Changes to a minibinder against protein adenylyltransferase

The target is protein adenylyltransferase, possibly a single domain of it.

Target sequence: MNKESAELNRIKPKIVRILKKYGVKKAGIFGSYARGEQKKRSDIDILAQIPKSVNLYDFIGIKQDLEEALGKKVDLVEYGYIRLELKNRILREEVKII

Starting binder sequence: MDEALREFFRMAREGLEANPEYQEDFEIFEEALREYLRAEEEGDEEAMEAALEEAYGLFRRIYLPYAQDRMLERQ

Predicted starting complex, target first:
């Protein structure tokens, strides 16, 4: 039974729109928002496959655009940089959004 | 130094403070940012691009492990 929170469903379109603006074609949400356990001040944990054309400014831009649109802190991690010992857990628990 | 680079530097510093073992990587990161600024002053776009790419690589090494730890800490 998939019971994604109403809050996750509300923010998901905003996240998808911003990520697609930068060419991201694969992304997910992890952490408290994926589990429906977020608090008012919870950070939003986002996993993304960042295109090779994205430079430093683009990476910071994605993070800042997300934070501005959502009014919350965002942790942004690339799939390719997930530590090996954590990879299976993170990918199993993520909620895919793109 | 513009606002985006200042944010980048703050994030890398957070990574270093959490894991001081990245001190040498952070020094290389700092040098890459200085080279970027020098190249910008001279209008050397090729040097700017190379320096930015190097800085981004070091940033990933320093910051992303810290970001992953924060994701897991909130469990």
């Amino acid at each position: 039974m998939n019971k994604e929170s109403a809050e996750l469903n509300r923010i998901k379109p905003k996240i998808v729109r911003i990520l697609k603006k930068y060419g991201v074609k694969k992304a997910g949400i992890f952490g408290s928002y994926a589990r429906g356990e977020q608090k008012k001040r919870s950070d939003i944990d986002i996993l993304a496959q960042i295109p090779k054309s994205v430079n430093l400014y683009d990476f910071i831009g994605i993070k800042q655009d997300l934070e501005e649109a959502l009014g919350k802190k965002v942790d942004l991690v690339e799939y390719g940089y997930i530590r090996l010992e954590l990879k299976n857990r993170i990918l199993r628990e993520e909620v895919k959004i793109i | 130094m513009d606002e985006a680079l200042r944010e980048f530097f703050r994030m890398a510093r957070e990574g270093l403070e959490a894991n001081p073992e990245y001190q040498e990587d952070f020094e290389i990161f700092e040098e890459a940012l200085r080279e970027y600024l020098r190249a910008e002053e001279e209008g050397d776009e090729e040097a700017m691009e190379a320096a930015l790419e190097e800085a981004y690589g070091l940033f990933r090494r320093i910051y992303l492990p810290y970001a992953q730890d924060r994701m897991l800490e909130r469990q």

Every structure, and every rise, fall or lack of change in binding, is a computational estimate rather than a measurement.

In round 1, there is reason to expect that Y56F+L72V+R74K strengthens binding. All three lie in the binder's third helix. Phe56 keeps the tyrosine's packing against target Asn55, Leu56 and Phe59, suggesting that the hydroxyl is dispensable. Val72 retains the leucine's contacts with target Phe30, Leu86 and Arg89 and adds Ile90. Lys74 gives up the arginine's salt bridges to target Asp43, Asp45 and Asp75 and only grazes Arg35. Credit cannot be divided among the changes, and this design becomes the template for further rounds.

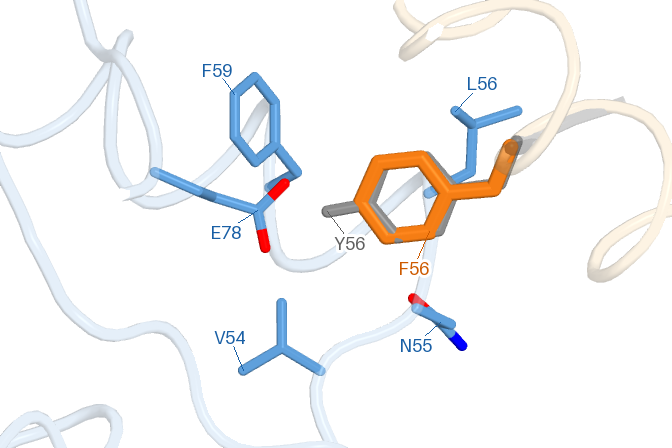
Y56F beside target Asn55, Leu56 and Phe59, with the old side chain gray, the new one orange and target residues blue. These views use one predicted model apiece and draw its polar contacts as dashes; the text follows the consensus of the predictions, so the two can differ.

With L5E+L33Y in place in round 2, the binder is predicted to fall far below the template. No reliable complex emerges. Leu5, in the first helix, rests on target Tyr57, whereas Leu33, in the second, has no consistent contact. A charge may suit that aromatic surface poorly, although either change could be responsible.

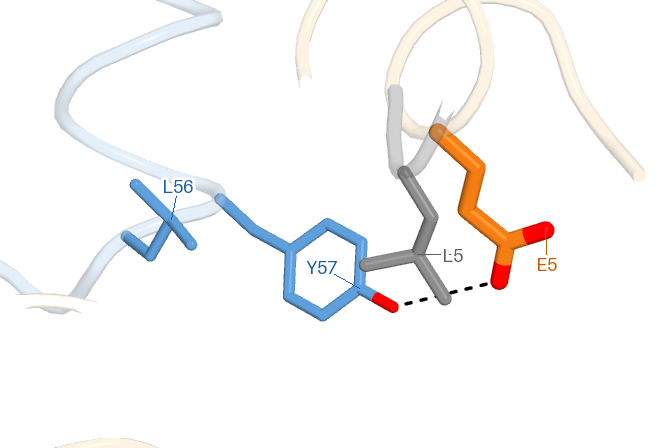
L5E near target Leu56 and Tyr57.

If A67R is applied in round 3, predicted binding drops sharply. Ala67, in the third helix, only brushes target Val77, and the variant cannot be placed with confidence. A long, charged side chain may not fit there.

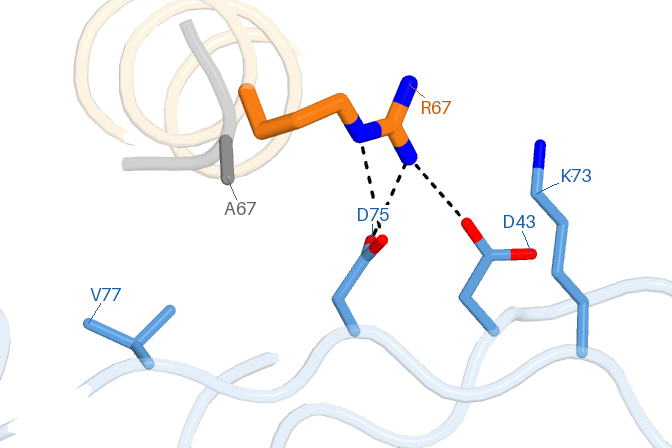
A67R near target Asp43, Lys73, Asp75 and Val77.

In round 4, D2N+L52F+F56L is expected to make binding much weaker. In the template, the binder's loop residue Asp2 hydrogen-bonds to target Tyr57, while its Leu52 and Phe56 flank target Asn55 and Leu56. The variant's position is uncertain, so reshaping of this snug patch is only a possible cause.

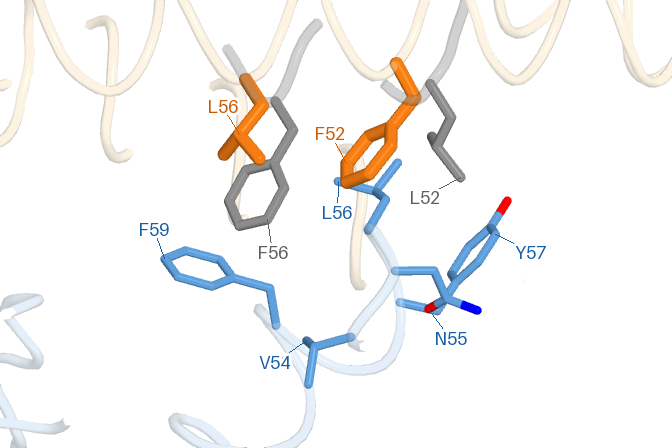
L52F and F56L near target Asn55, Leu56, Tyr57 and Phe59.

With A55P+L64F+K74P in round 5, the modelled binder greatly underperforms the template. Binder Leu64 lies against target Val77 and Tyr81, while the other two positions hardly meet the target. No dependable arrangement is found, plausibly because prolines disrupt the third helix.

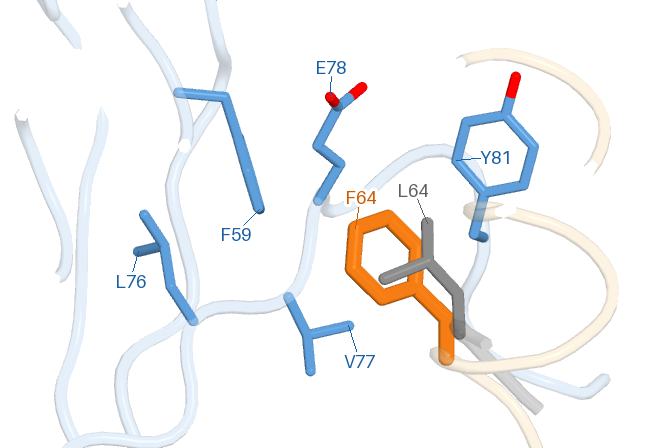
L64F near target Val77, Glu78 and Tyr81.

If L64Q is applied in round 6, computed binding goes up. Leucine offers only packing against target Val77 and Tyr81. Glutamine keeps the Tyr81 contact and hydrogen-bonds to both the backbone and side chain of target Glu78. Its amide probably satisfies polar groups on this strand that leucine cannot. Although binder Met71 loses contact with target Asp75, the change joins the template.

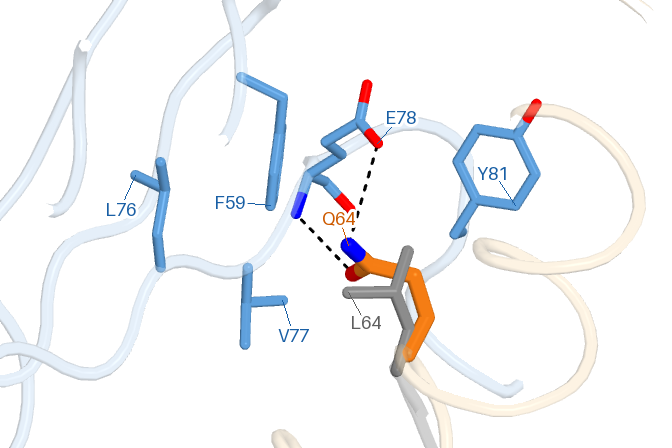
L64Q beside target Val77, Glu78 and Tyr81.

In round 7, there is reason to expect that F8N+A67L+R70M weakens binding greatly. Asn8, in the first helix, gains a hydrogen bond to target Lys63 but loses the phenylalanine's contact with Leu56, and neighboring binder residues also lose packing. Leu67 scarcely reaches the target. Met70 cannot reproduce the arginine's salt bridges to target Asp43 and Asp75, a plausible part of the cost.

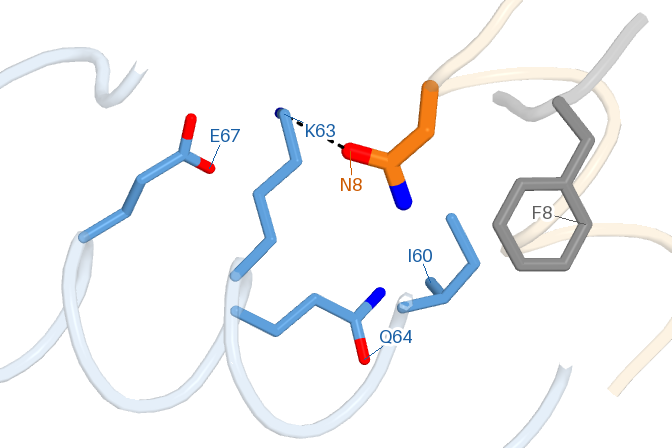
F8N near target Ile60, Lys63 and Gln64, with the old binder superimposed on the new pose.

With Q64L+D69P in round 8, the binder is predicted to trail the template by a wide margin. No trustworthy complex results. Leucine cannot make Gln64's hydrogen bonds, consistent with round 6, while proline removes Asp69's salt bridge to target Arg83 and may distort the third helix.

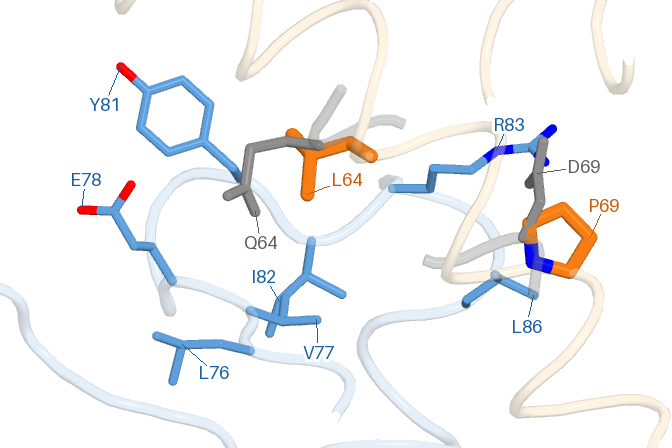
Q64L and D69P near target Glu78, Tyr81 and Arg83.

If R70T is applied in round 9, predicted binding falls steeply. Arg70 pairs with target Asp43 and Asp75 despite the like charge of nearby Lys73, whereas threonine makes no lasting contact. Binder Met71 and Val72 also lose target Leu47 and Phe30, respectively. This single change suggests that the arginine's reach and charge anchor the end of the third helix.

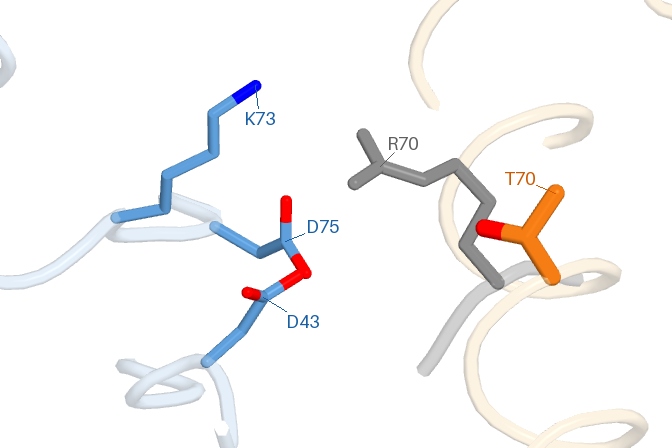
R70T near target Asp43, Lys73 and Asp75.

In round 10, A55G+F59V+R60K is expected to weaken binding considerably. In the template, binder Phe59 meets the target's own Phe59, and binder Arg60 pairs with target Glu78 while lying against Tyr81. The variant has no reliable placement. Glycine may loosen the third helix, valine shrinks the packing surface, and lysine lacks arginine's flat guanidinium group.

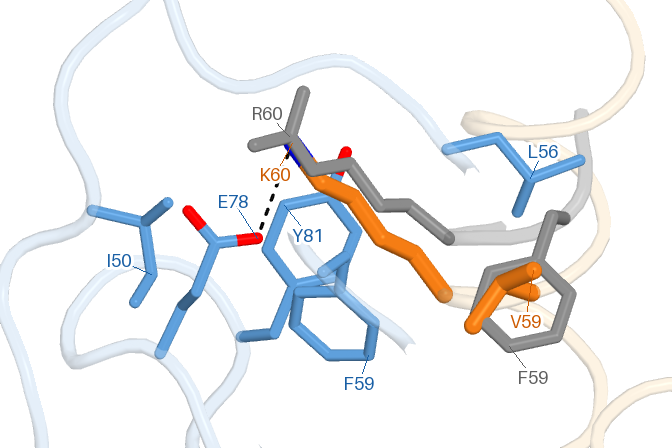
F59V and R60K near target Phe59, Glu78 and Tyr81.

With A67F+M71G in round 11, the modelled binder does far worse than the template. Phe67 reaches target Asp75, but glycine gives up Met71's packing against target Phe30, Asp45, Leu47 and Val77. Leaving this largely hydrophobic site empty probably costs more than the new contact supplies.

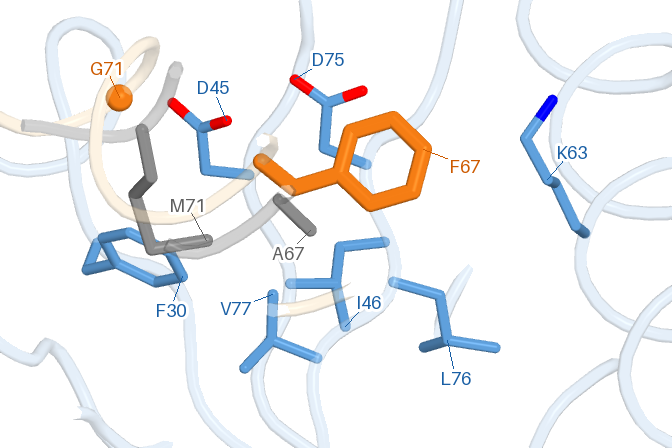
A67F and M71G near target Phe30, Asp45, Asp75 and Val77.

If R60N+K74V is applied in round 12, computed binding goes down markedly. In the current template, Lys74 does form salt bridges with target Asp43, Asp45 and Asp75, as Arg60 does with target Glu78. Both replacements are neutral, and losing these charge pairs may explain why no convincing complex is found.

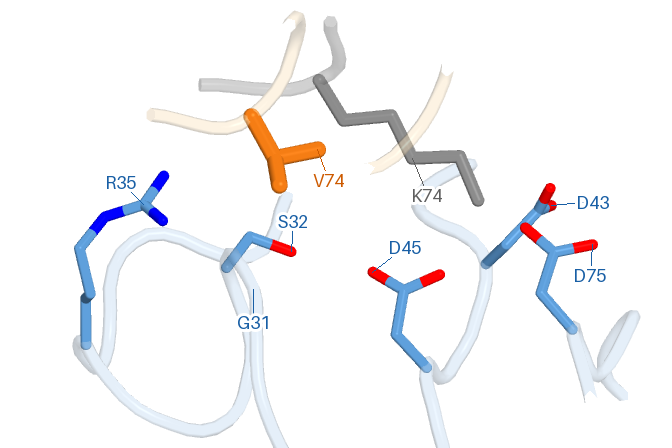
K74V near target Asp43, Asp45 and Asp75.

In round 13, there is reason to expect that Y63L makes binding much weaker. Tyr63, in the third helix, only skims target Lys63, Asp75 and Leu76, and leucine has no persistent contact. Those light contacts hardly explain the drop. Binder Glu7, Met11 and Gln64 also lose packing, so the ring may support the surrounding interface.

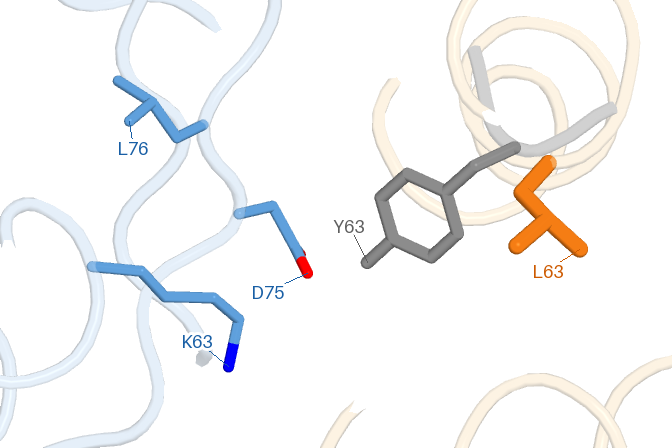
Y63L near target Lys63, Asp75 and Leu76.

With L5F+F59Q in round 14, the binder is predicted to underperform the template badly. Phe5 still rests on target Tyr57, and Gln59 touches target Leu56 as well as Phe59. However, binder Ala4, Glu7 and Met71 lose packing. The bulkier ring may displace the first helix, or the amide may suit its hydrophobic partners poorly.

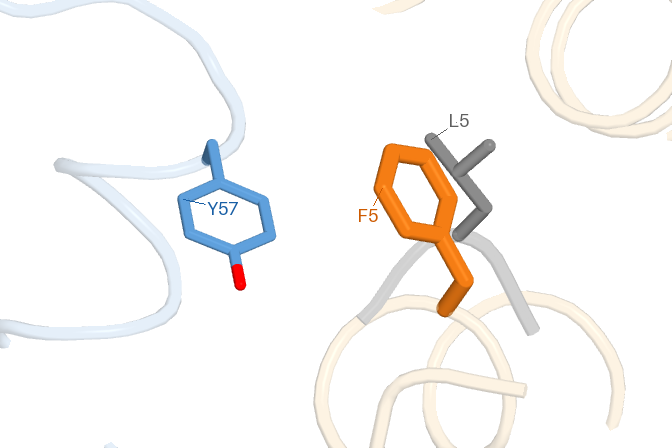
L5F beside target Tyr57.

If F56W+Q64A+K74I is applied in round 15, predicted binding declines strongly. Trp56 keeps target Leu56 and Phe59 but loses Asn55. Ala64 still touches target Tyr81 without hydrogen-bonding to Glu78, and Ile74 abandons the lysine's aspartate partners. The lost polar interactions are a likely contributor.

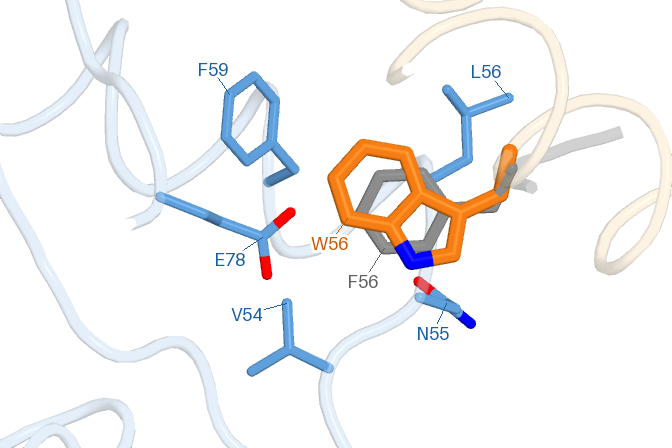
F56W beside target Asn55, Leu56 and Phe59.

In round 16, L52K+R60I is expected to leave binding far weaker. Lys52 retains target Asn55 but loses the leucine's hold on Leu56 and Tyr57. Ile60 touches target Tyr81 but cannot pair with Glu78. Each appears mismatched, with charge at a hydrophobic site and a hydrocarbon facing an acid.

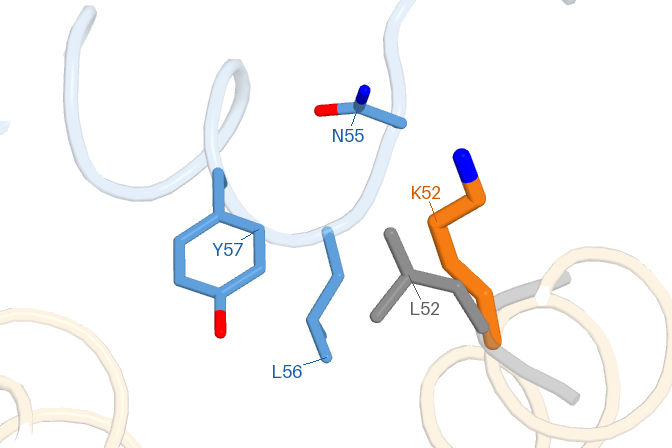
L52K near target Asn55, Leu56 and Tyr57.

With R60F+P65Y in round 17, the modelled binder lags far behind the template. Phe60 lies against target Phe59, Glu78 and Tyr81, and Tyr65 rests on target Arg83, which the proline only grazes. Yet the Glu78 salt bridge disappears, and binder Met71 loses target Asp45, Leu47 and Val77. The added aromatic packing apparently fails to compensate.

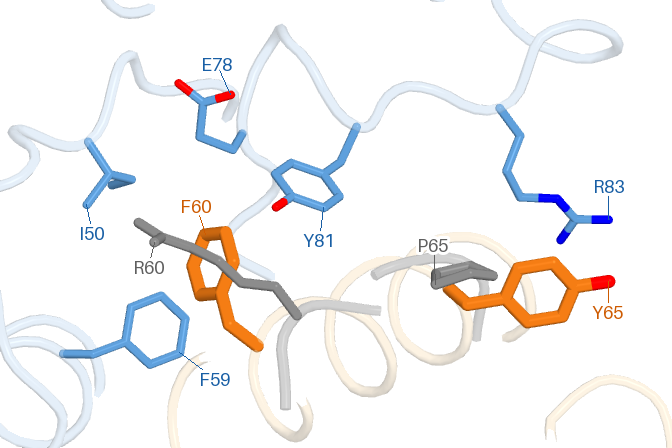
R60F and P65Y near target Phe59, Glu78, Tyr81 and Arg83.

If L52G+R70H is applied in round 18, computed binding drops substantially. Gly52 forfeits nearly all the leucine's packing around target Leu56. His70 offers a hydrogen bond to target Asp75 in place of salt bridges, and binder Met71 again loses much of its packing. This fits round 9, although the glycine may share the cost.

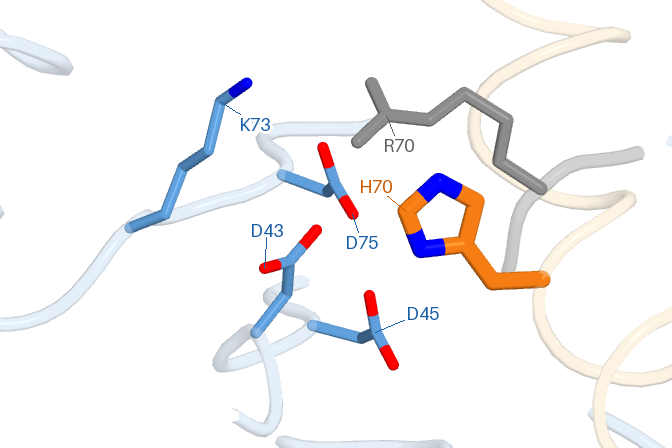
R70H near target Asp43, Lys73 and Asp75.

In round 19, there is reason to expect that F8A+Q75N makes binding much stronger. Ala8 still contacts target Leu56 and Ile60 despite its small size. Asn75, at the binder's C-terminus, keeps the glutamine's hydrogen bond to target Arg35, packs against Gly31 and Arg35, and bonds to the Ser32 backbone. Binder Tyr63 and Gln64 gain hydrogen bonds to the target Leu76 backbone, and Tyr63 also meets target Phe59. The smaller side chains may permit a closer fit, but neither change is tested alone. Both are retained.

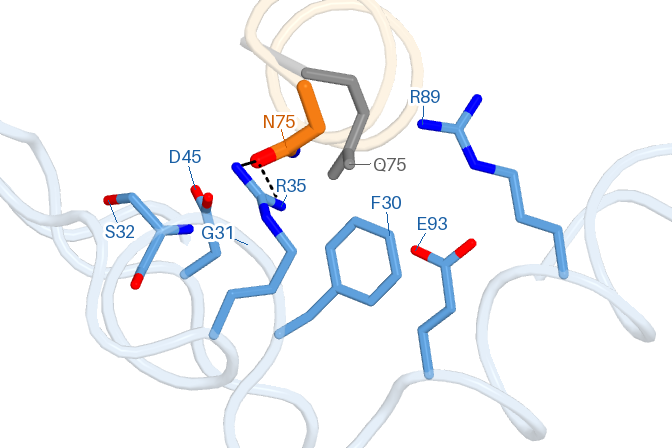
Q75N beside target Gly31, Ser32 and Arg35.

The best design overall carries F8A+Y56F+L64Q+L72V+R74K+Q75N. It has a confidently modelled interface and is predicted to bind far better than the starting binder.

Final binder sequence: MDEALREAFRMAREGLEANPEYQEDFEIFEEALREYLRAEEEGDEEAMEAALEEAFGLFRRIYQPYAQDRMVEKN

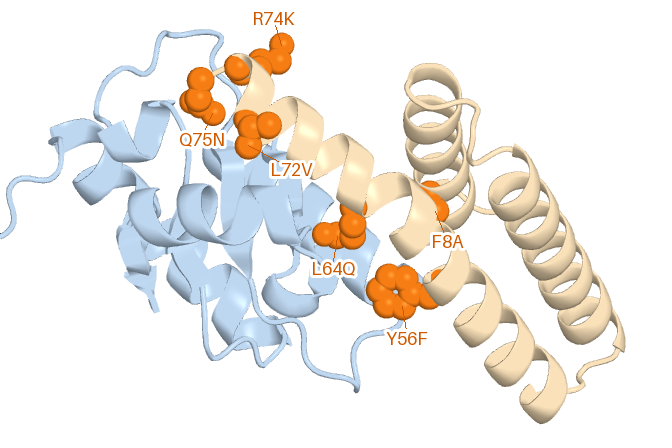
The final complex, with the target pale blue, the binder pale orange and side chains that differ from the start as orange spheres.

The predictions favor hydrophobic coverage of the target helix bearing Leu56, Tyr57, Phe59 and Ile60, supplied by binder Leu5, Met11, Leu52, Phe56 and Phe59, with alanine sufficient at position 8. Binder Met71 and Val72 cover a second patch around target Phe30. Target backbone groups favor hydrogen-bonding partners: binder Tyr63 and Gln64 at Leu76 and Glu78, Gln68 at Tyr81 and Arg83, and Asn75 at Ser32. Charges are best complemented, with binder Arg60 facing target Glu78, Asp69 facing target Arg83, and Arg70 facing target Asp43 and Asp75. Binder Lys74 appears less central, as its contacts come and go.

Single changes argue most directly against threonine at binder position 70, leucine at 63 or 64, and arginine at 67. Combined changes suggest, less firmly, avoiding charges on the hydrophobic patches, loss of Arg60 or Met71, and new prolines or glycines in the third helix.